Student: What surface does this nanobody cover on its target, an antitermination protein from Enterobacterales?

The target is: MSRHVKDLLEAWGNWSMTRIGTEYKGMSTIAPIKFDDDRLWLSDEEGEIVDKAVAGLKKYDIDGYNIICLHYQHHISCRMIAKNWRKRPDYITAYMGRAESYIAGTVHTLLKATN

The starting nanobody is: QVQLVETGGGLVQPGGSLRLSCTASGFTISNAYMRWVRQAPGKGLEWLSGILPGTDDTTYADSVKGRFTISRDNAKNTLYLQMNSLQPDDTAVYFCAALKLDLDPRGGYVPGRQYWGQGTQVTVSS

This is the structural model for those sequences.
């Protein structure tokens, strides 16, 4: 069963935060991502695939990349992003949807390349 | 030289309350997206709450909504986390984190540099 791109990106946000945290003094490096829902967990193999797709978005569409990072890595709602960007909320929601579609397609392509 | 220092941790009984403080030096917290994150023993990082620059809009993880309150005092350059109704599952090292939001030339805020504190231990036990 394929996982919806929103769930993949939420899990990627959690996965990437653990990697960032291990670079700071005082944080434990021995713990996996602690979440009660398996949908919110990625293996390192899965995480690298999603991360590569997100990096591809950065090259293609920097605004889409920034919206994805603000929302999924930093837990800022689309409404709050819209306030900060001085845009209507539906502008950010629509933009995120296109960015998510790019990532979904890129992950699909990367998974086929590994077969 | 940016530094974030958490204080106010300690031992508390179940049902008790604590207020954590995070004092910043080397930058101004009113310009940053400030956050609280915790790491329970043997567990990964769990984002808890954030407060946006400018509007001070706040968000909370479902696990702490209604029990924890984030706030800041810009005059003291200090971020707070008020924690009520504490339970043993809240036992963790609590970190303050800052995400500086850069202004893109096209007028949108984008993620900039991140800073983390060293953490403060909170233990909830009988």
């Amino acid at each position: 069963m394929s996982r919806h791109v929103k769930d993949l990106l939420e899990a990627w946000g959690n996965w990437s935060m653990t990697r960032i945290g291990t670079e700071y003094k005082g944080m434990s490096t021995i713990a996996p991502i602690k979440f009660d829902d398996d949908r919110l967990w990625l293996s390192d193999e899965e995480g690298e695939i999603v991360d590569k797709a997100v990096a591809g978005l950065k090259k293609y569409d920097i605004d889409g990349y920034n919206i994805i990072c603000l929302h999924y890595q930093h837990h800022i709602s689309c409404r709050m992003i819209a306030k900060n960007w001085r845009k209507r909320p539906d502008y950010i929601t629509a933009y995120m949807g296109r960015a998510e579609s790019y990532i979904a397609g890129t992950v699909h392509t990367l998974l086929k390349a590994t077969n | 030289q940016v530094q974030l220092v958490e204080t106010g941790g300690g031992l508390v009984q179940p049902g008790g309350s604590l207020r954590l403080s995070c004092t910043a030096s080397g930058f101004t917290i009113s310009n940053a997206y400030m956050r609280w994150v915790r790491q329970a023993p043997g567990k990964g990082l769990e984002w808890l709450s954030g407060i946006l620059p400018g509007t001070d809009d706040t968000t909370y993880a479902d696990s702490v909504k209604g029990r924890f309150t984030i706030s800041r005092d810009n005059a003291k350059n200090t971020l707070y986390l008020q924690m009520n109704s504490l339970q043993p599952d809240d036992t963790a090292v609590y970190f303050c984190a800052a995400l500086k939001l850069d202004l893109d030339p096209r007028g949108g805020y984008v993620p900039g540099r991140q800073y983390w504190g060293q953490g403060t231990q909170v233990t909830v036990s009988s």

Tutor: It covers a largely helical surface, including target Leu70, His74, Ile76, Met80 and Trp85, plus a stretch around Met17 and Tyr24. All structures and binding effects here are computed, not measured. Numbering is sequential along each chain, with no antibody scheme. Each variant is compared with the reference, the best design so far.

Student: What happens with tryptophan in place of the binder's Pro111, in CDR3?

Tutor: It ranks far worse. Proline fits against target Asn66, Leu70 and His74, whereas the variant has no reliably predicted binding position. The large indole probably lacks room.

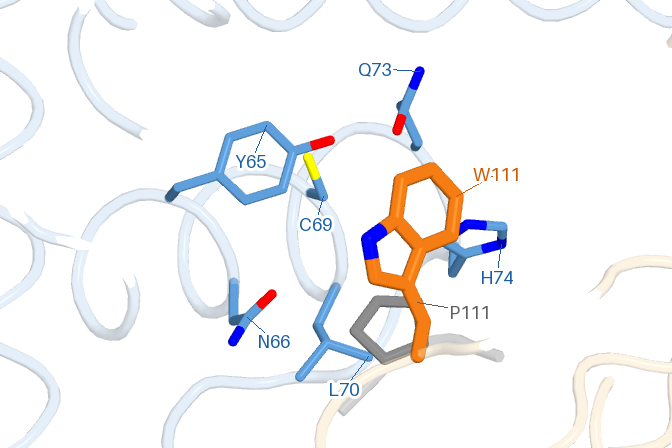
Tryptophan (orange) in place of Pro111 (gray), with target residues including Asn66, Leu70 and His74 (blue). Each close-up shows one of several predicted models, with close polar atoms joined by dashes; the text follows the consensus of the predictions, so the two can differ.

Student: And tyrosine in place of Leu52, in CDR2?

Tutor: Predicted affinity is about the same. Both side chains contact target Ile76 and Met80. Tyrosine adds a hydrogen bond to the target's Ser77 backbone, but binder Tyr33 loses its packing against target His74.

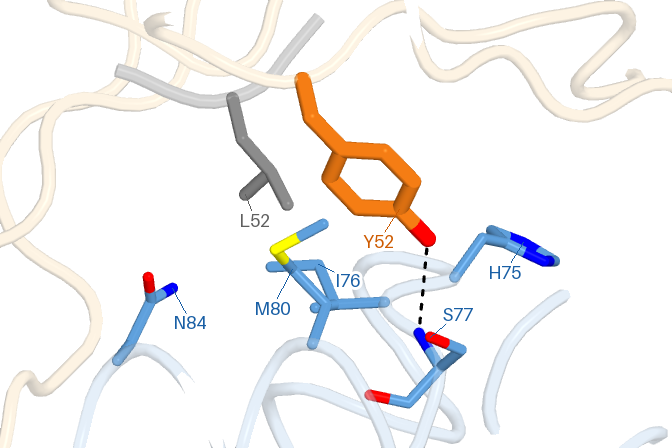
Tyrosine in place of Leu52, with target Ile76, Ser77 and Met80.

Student: What about leucine in place of Tyr109 and isoleucine in place of Gln114, both in CDR3?

Tutor: The pair is predicted to destabilize the complex. Leucine keeps the contacts with target Asn84 and Trp85, while position 114 loses its backbone hydrogen bond to target Tyr24. That loss may matter, though neither substitution is tested alone.

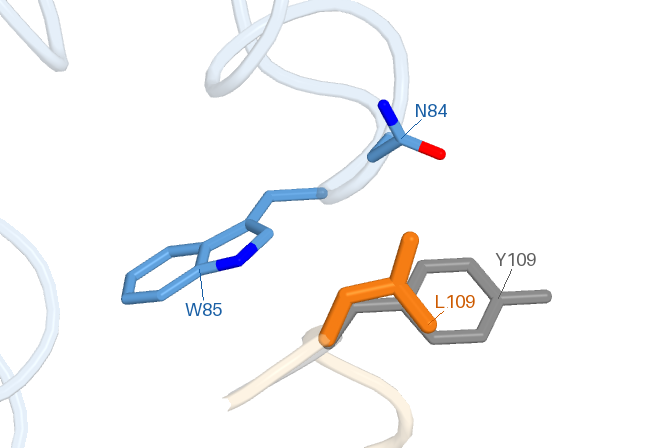
Leucine in place of Tyr109, with target Asn84 and Trp85.

Student: Phenylalanine in place of Tyr33, in CDR1?

Tutor: It ranks worse. The ring still lies against target His74 and Ile76, but without the hydroxyl it cannot hydrogen-bond to the His74 backbone. The binder also shifts, so that bond may be only part of the explanation.

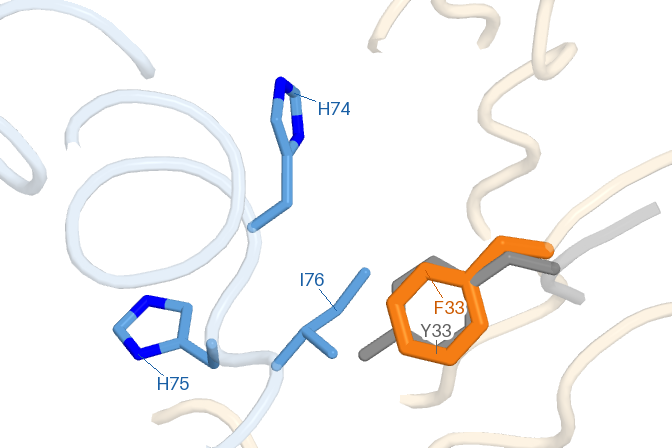
Phenylalanine in place of Tyr33, with target His74, His75 and Ile76.

Student: How about alanine in place of Tyr33, with phenylalanine in place of Tyr109?

Tutor: The ranking hardly moves. Alanine gives up Tyr33's contacts, while phenylalanine stays against target Asn84 and adds a backbone hydrogen bond to it. The binder resettles and its Arg35 bonds to the target's His74 backbone, perhaps compensating.

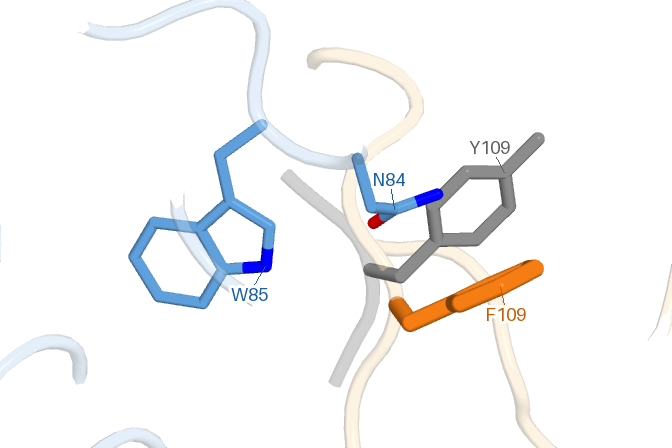
Phenylalanine in place of Tyr109, with target Asn84 and Trp85.

Student: Glutamate in place of Lys100, in CDR3?

Tutor: Predicted affinity is essentially unchanged. Although the binder shifts, neither side chain holds a lasting contact with the target, which may be why reversing the charge is tolerated.

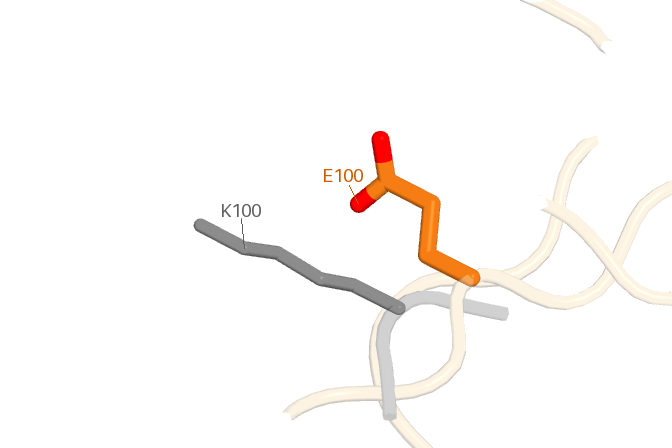
Glutamate in place of Lys100, with no target residue near enough to draw.

Student: What of phenylalanine in place of Leu52 and asparagine in place of Asp56, in CDR2?

Tutor: This variant ranks about level with the reference. Phenylalanine meets target Ile76 and Met80, as leucine does, and position 56 has no consistent target contact either way.

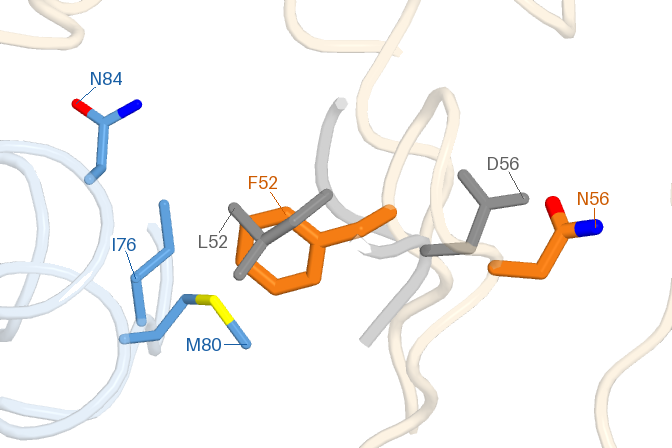
Phenylalanine in place of Leu52 and asparagine in place of Asp56, with target Ile76 and Met80.

Student: Histidine in place of Gly108, in CDR3?

Tutor: It is predicted to stabilize the complex and becomes the reference. Glycine only grazes target Trp85, whereas histidine rests against it, plausibly because its ring offers the indole more surface.

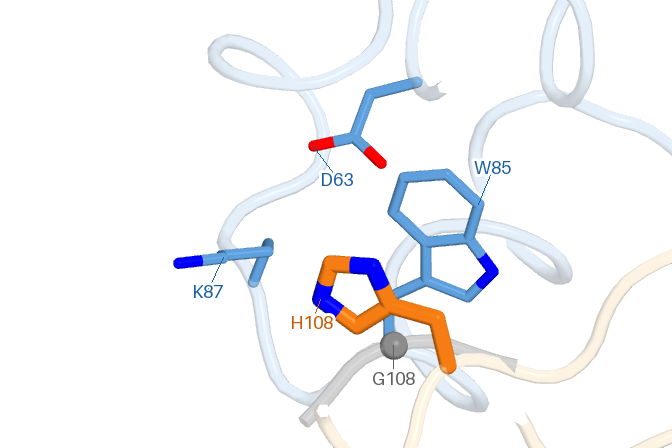
Histidine in place of Gly108, with target Asp63, Trp85 and Lys87.

Student: And leucine in place of His108, with phenylalanine in place of Pro111?

Tutor: Predicted affinity is far lower. Leucine still contacts target Trp85, but phenylalanine keeps only His74 of proline's partners, and binder Val110 loses target Asn66. Given the tryptophan variant, bulk at 111 is the likelier cause.

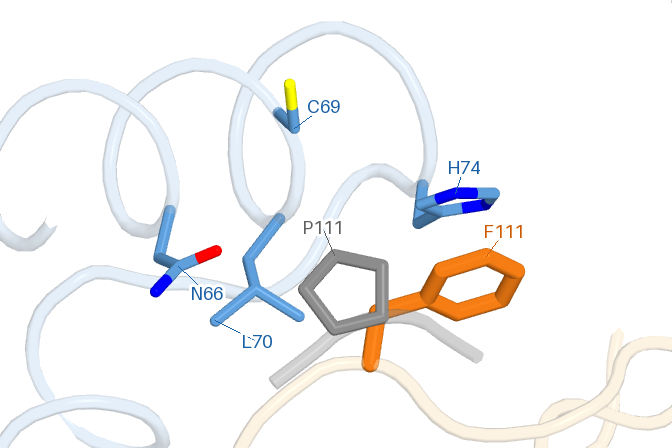
Phenylalanine in place of Pro111, with target Asn66, Leu70 and His74.

Student: Tyrosine in place of His108, with tryptophan in place of Tyr109?

Tutor: The pair ranks better, and both enter the reference. Tyr108 maintains the packing on target Trp85. Trp109 keeps target Asn84 and also reaches Leu70 and Met80. Covering those nonpolar side chains may explain the gain, though either substitution could contribute.

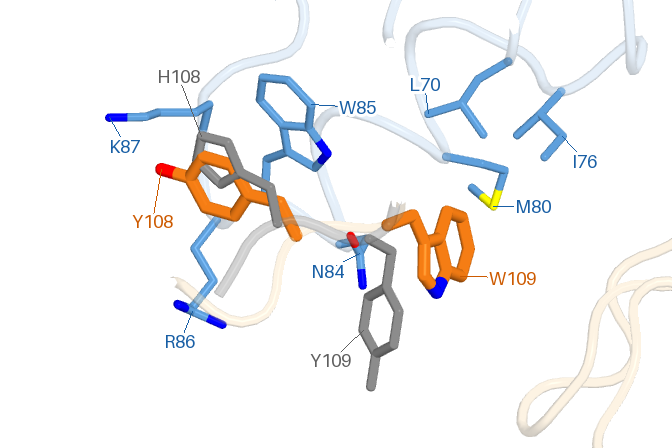
Tyrosine in place of His108 and tryptophan in place of Tyr109, with target Leu70, Met80, Asn84 and Trp85.

Student: What does leucine in place of Tyr108 do?

Tutor: It leaves predicted affinity about the same, so tyrosine stays. Leucine also lies against target Trp85, suggesting that this contact does not require an aromatic ring.

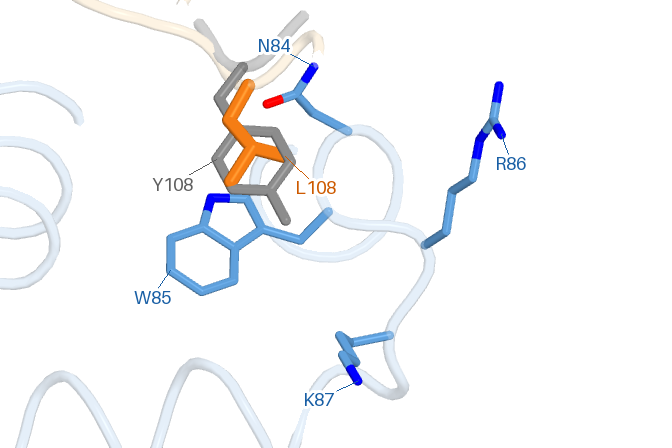
Leucine in place of Tyr108, with target Asn84 and Trp85.

Student: Lysine in place of Leu52, with leucine in place of Trp109?

Tutor: Together they are predicted to destabilize the complex. Charged lysine leaves target Ile76 and Met80 for His75, and the smaller Leu109 no longer reaches target Leu70 or Met80. The binder shifts, and its Tyr33 loses target His74 and Ile76. Reduced nonpolar packing is a plausible cause.

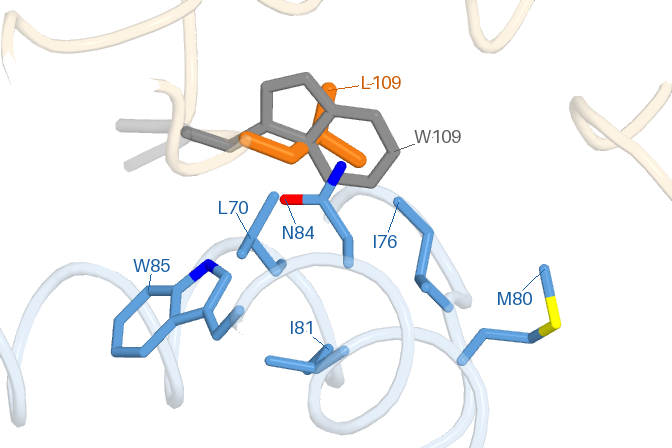
Leucine in place of Trp109, with target Leu70, Met80 and Asn84.

Student: How about isoleucine in place of Val110 and histidine in place of Tyr115, in CDR3?

Tutor: The ranking is much the same. Isoleucine touches target Asn66 just as valine does, and neither residue at 115 steadily engages the target.

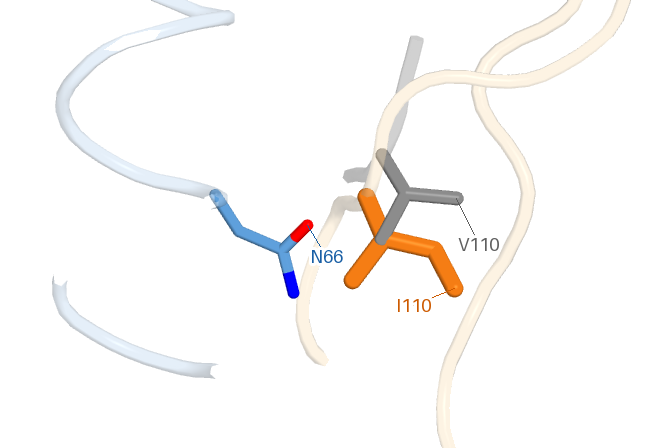
Isoleucine in place of Val110, with target Asn66.

Student: Tryptophan in place of Tyr33?

Tutor: Predicted affinity is higher, and Trp33 joins the reference. Like tyrosine, it can donate a hydrogen bond, and it keeps the one to the target's His74 backbone, though not one to His75. Its packing moves from target His74 and Ile76 to Ile76 and Met80, while binder Trp109 gains target Ile81. The broader ring seems to suit this nonpolar patch.

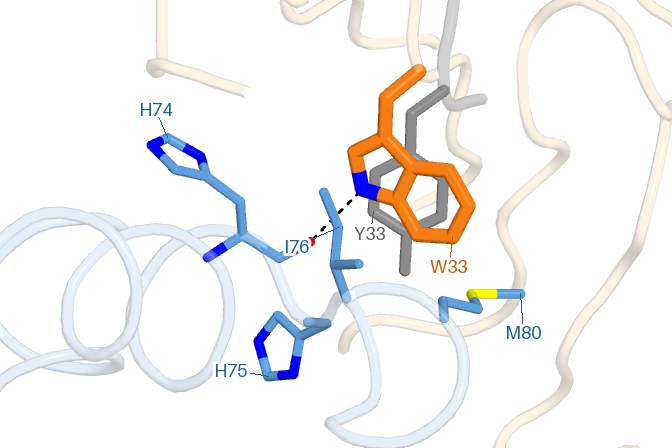
Tryptophan in place of Tyr33, with target His74, Ile76 and Met80.

Student: And asparagine in place of Trp33?

Tutor: That ranks worse. The bond to the target's His74 backbone survives, but this residue's packing against Ile76 and Met80 disappears, as does the salt bridge from binder Asp57 to target Lys83. The hydrogen bond alone appears insufficient.

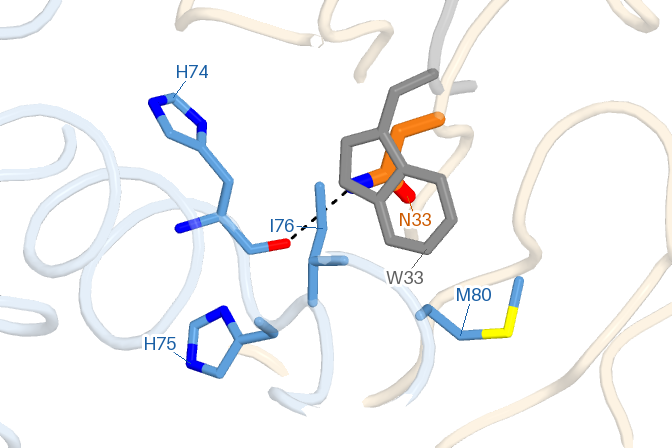
Asparagine in place of Trp33, with target His74, Ile76 and Met80.

Student: Arginine in place of Thr59, in CDR2?

Tutor: Predicted stability barely changes. Arginine trades threonine's contact with target Met80 for contacts with His75 and Ser77, including a hydrogen bond to the His75 backbone. The exchange seems roughly even.

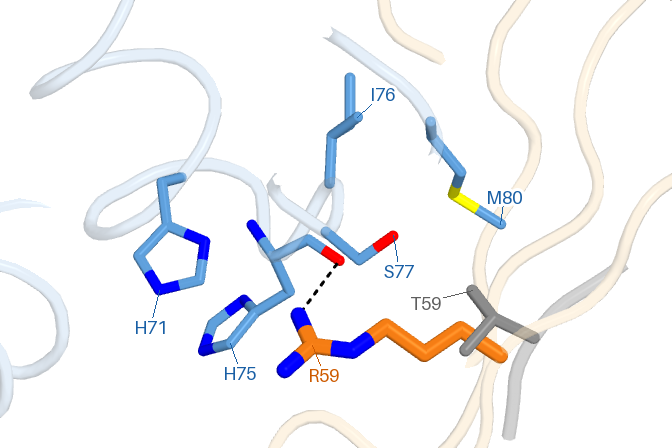
Arginine in place of Thr59, with target His75, Ser77 and Met80.

Student: What about threonine in place of Leu99 and tyrosine in place of Trp109, in CDR3?

Tutor: This variant ranks far worse. Threonine stays against target His74 and adds a hydrogen bond, but binder Arg35 loses its own bond there as the binder shifts. Tyrosine keeps target Asn84 while giving up Leu70, Ile76, Met80 and Ile81. That lost packing probably matters, although the two effects cannot be separated.

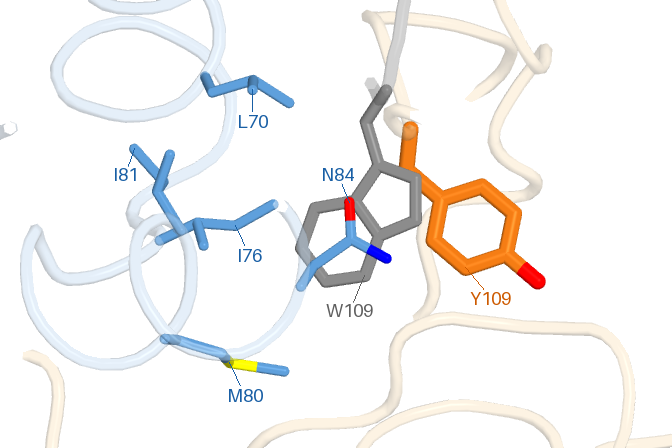
Tyrosine in place of Trp109, with target Leu70, Ile76, Met80, Ile81 and Asn84.

Student: Which design ranks best overall?

Tutor: The one carrying Trp33, Tyr108 and Trp109. It ranks far better than the start, and its interface is predicted with confidence.

Its sequence is: QVQLVETGGGLVQPGGSLRLSCTASGFTISNAWMRWVRQAPGKGLEWLSGILPGTDDTTYADSVKGRFTISRDNAKNTLYLQMNSLQPDDTAVYFCAALKLDLDPRGYWVPGRQYWGQGTQVTVSS

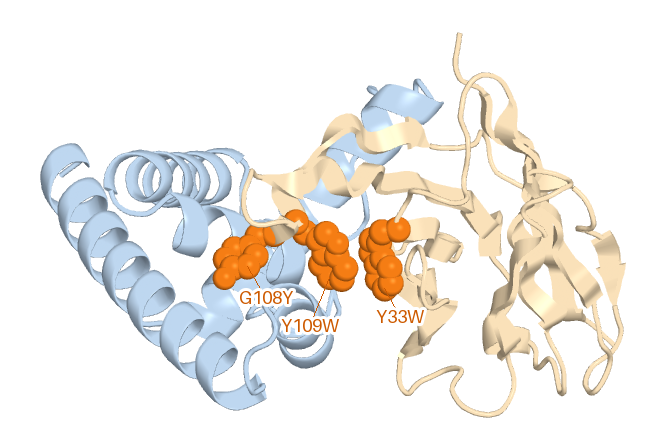
The whole final complex, with the target pale blue, the binder pale orange and side chains that differ from the start as orange spheres.

Student: So what does this target want from a binder?

Tutor: The predictions favor broad rings over its nonpolar patch: binder Trp109 across target Leu70, Ile76, Met80 and Ile81, and binder Trp33 combining packing with a hydrogen bond to the target's His74 backbone. They also favor a side chain at 108, aromatic or aliphatic, that reaches target Trp85, and compact proline at 111. Binder Arg35 and Leu99 meet target His74, while binder Asp57 and Arg106 form salt bridges with target Lys83 and Asp63, though their individual worth is untested.

Binder positions 56, 59, 100, 110 and 115 tolerate the substitutions tried, and 52 accepts leucine or an aromatic ring. The predictions argue against bulky rings at 111, phenylalanine or asparagine at 33, and combinations that shrink Trp109 while making 52 or 99 polar.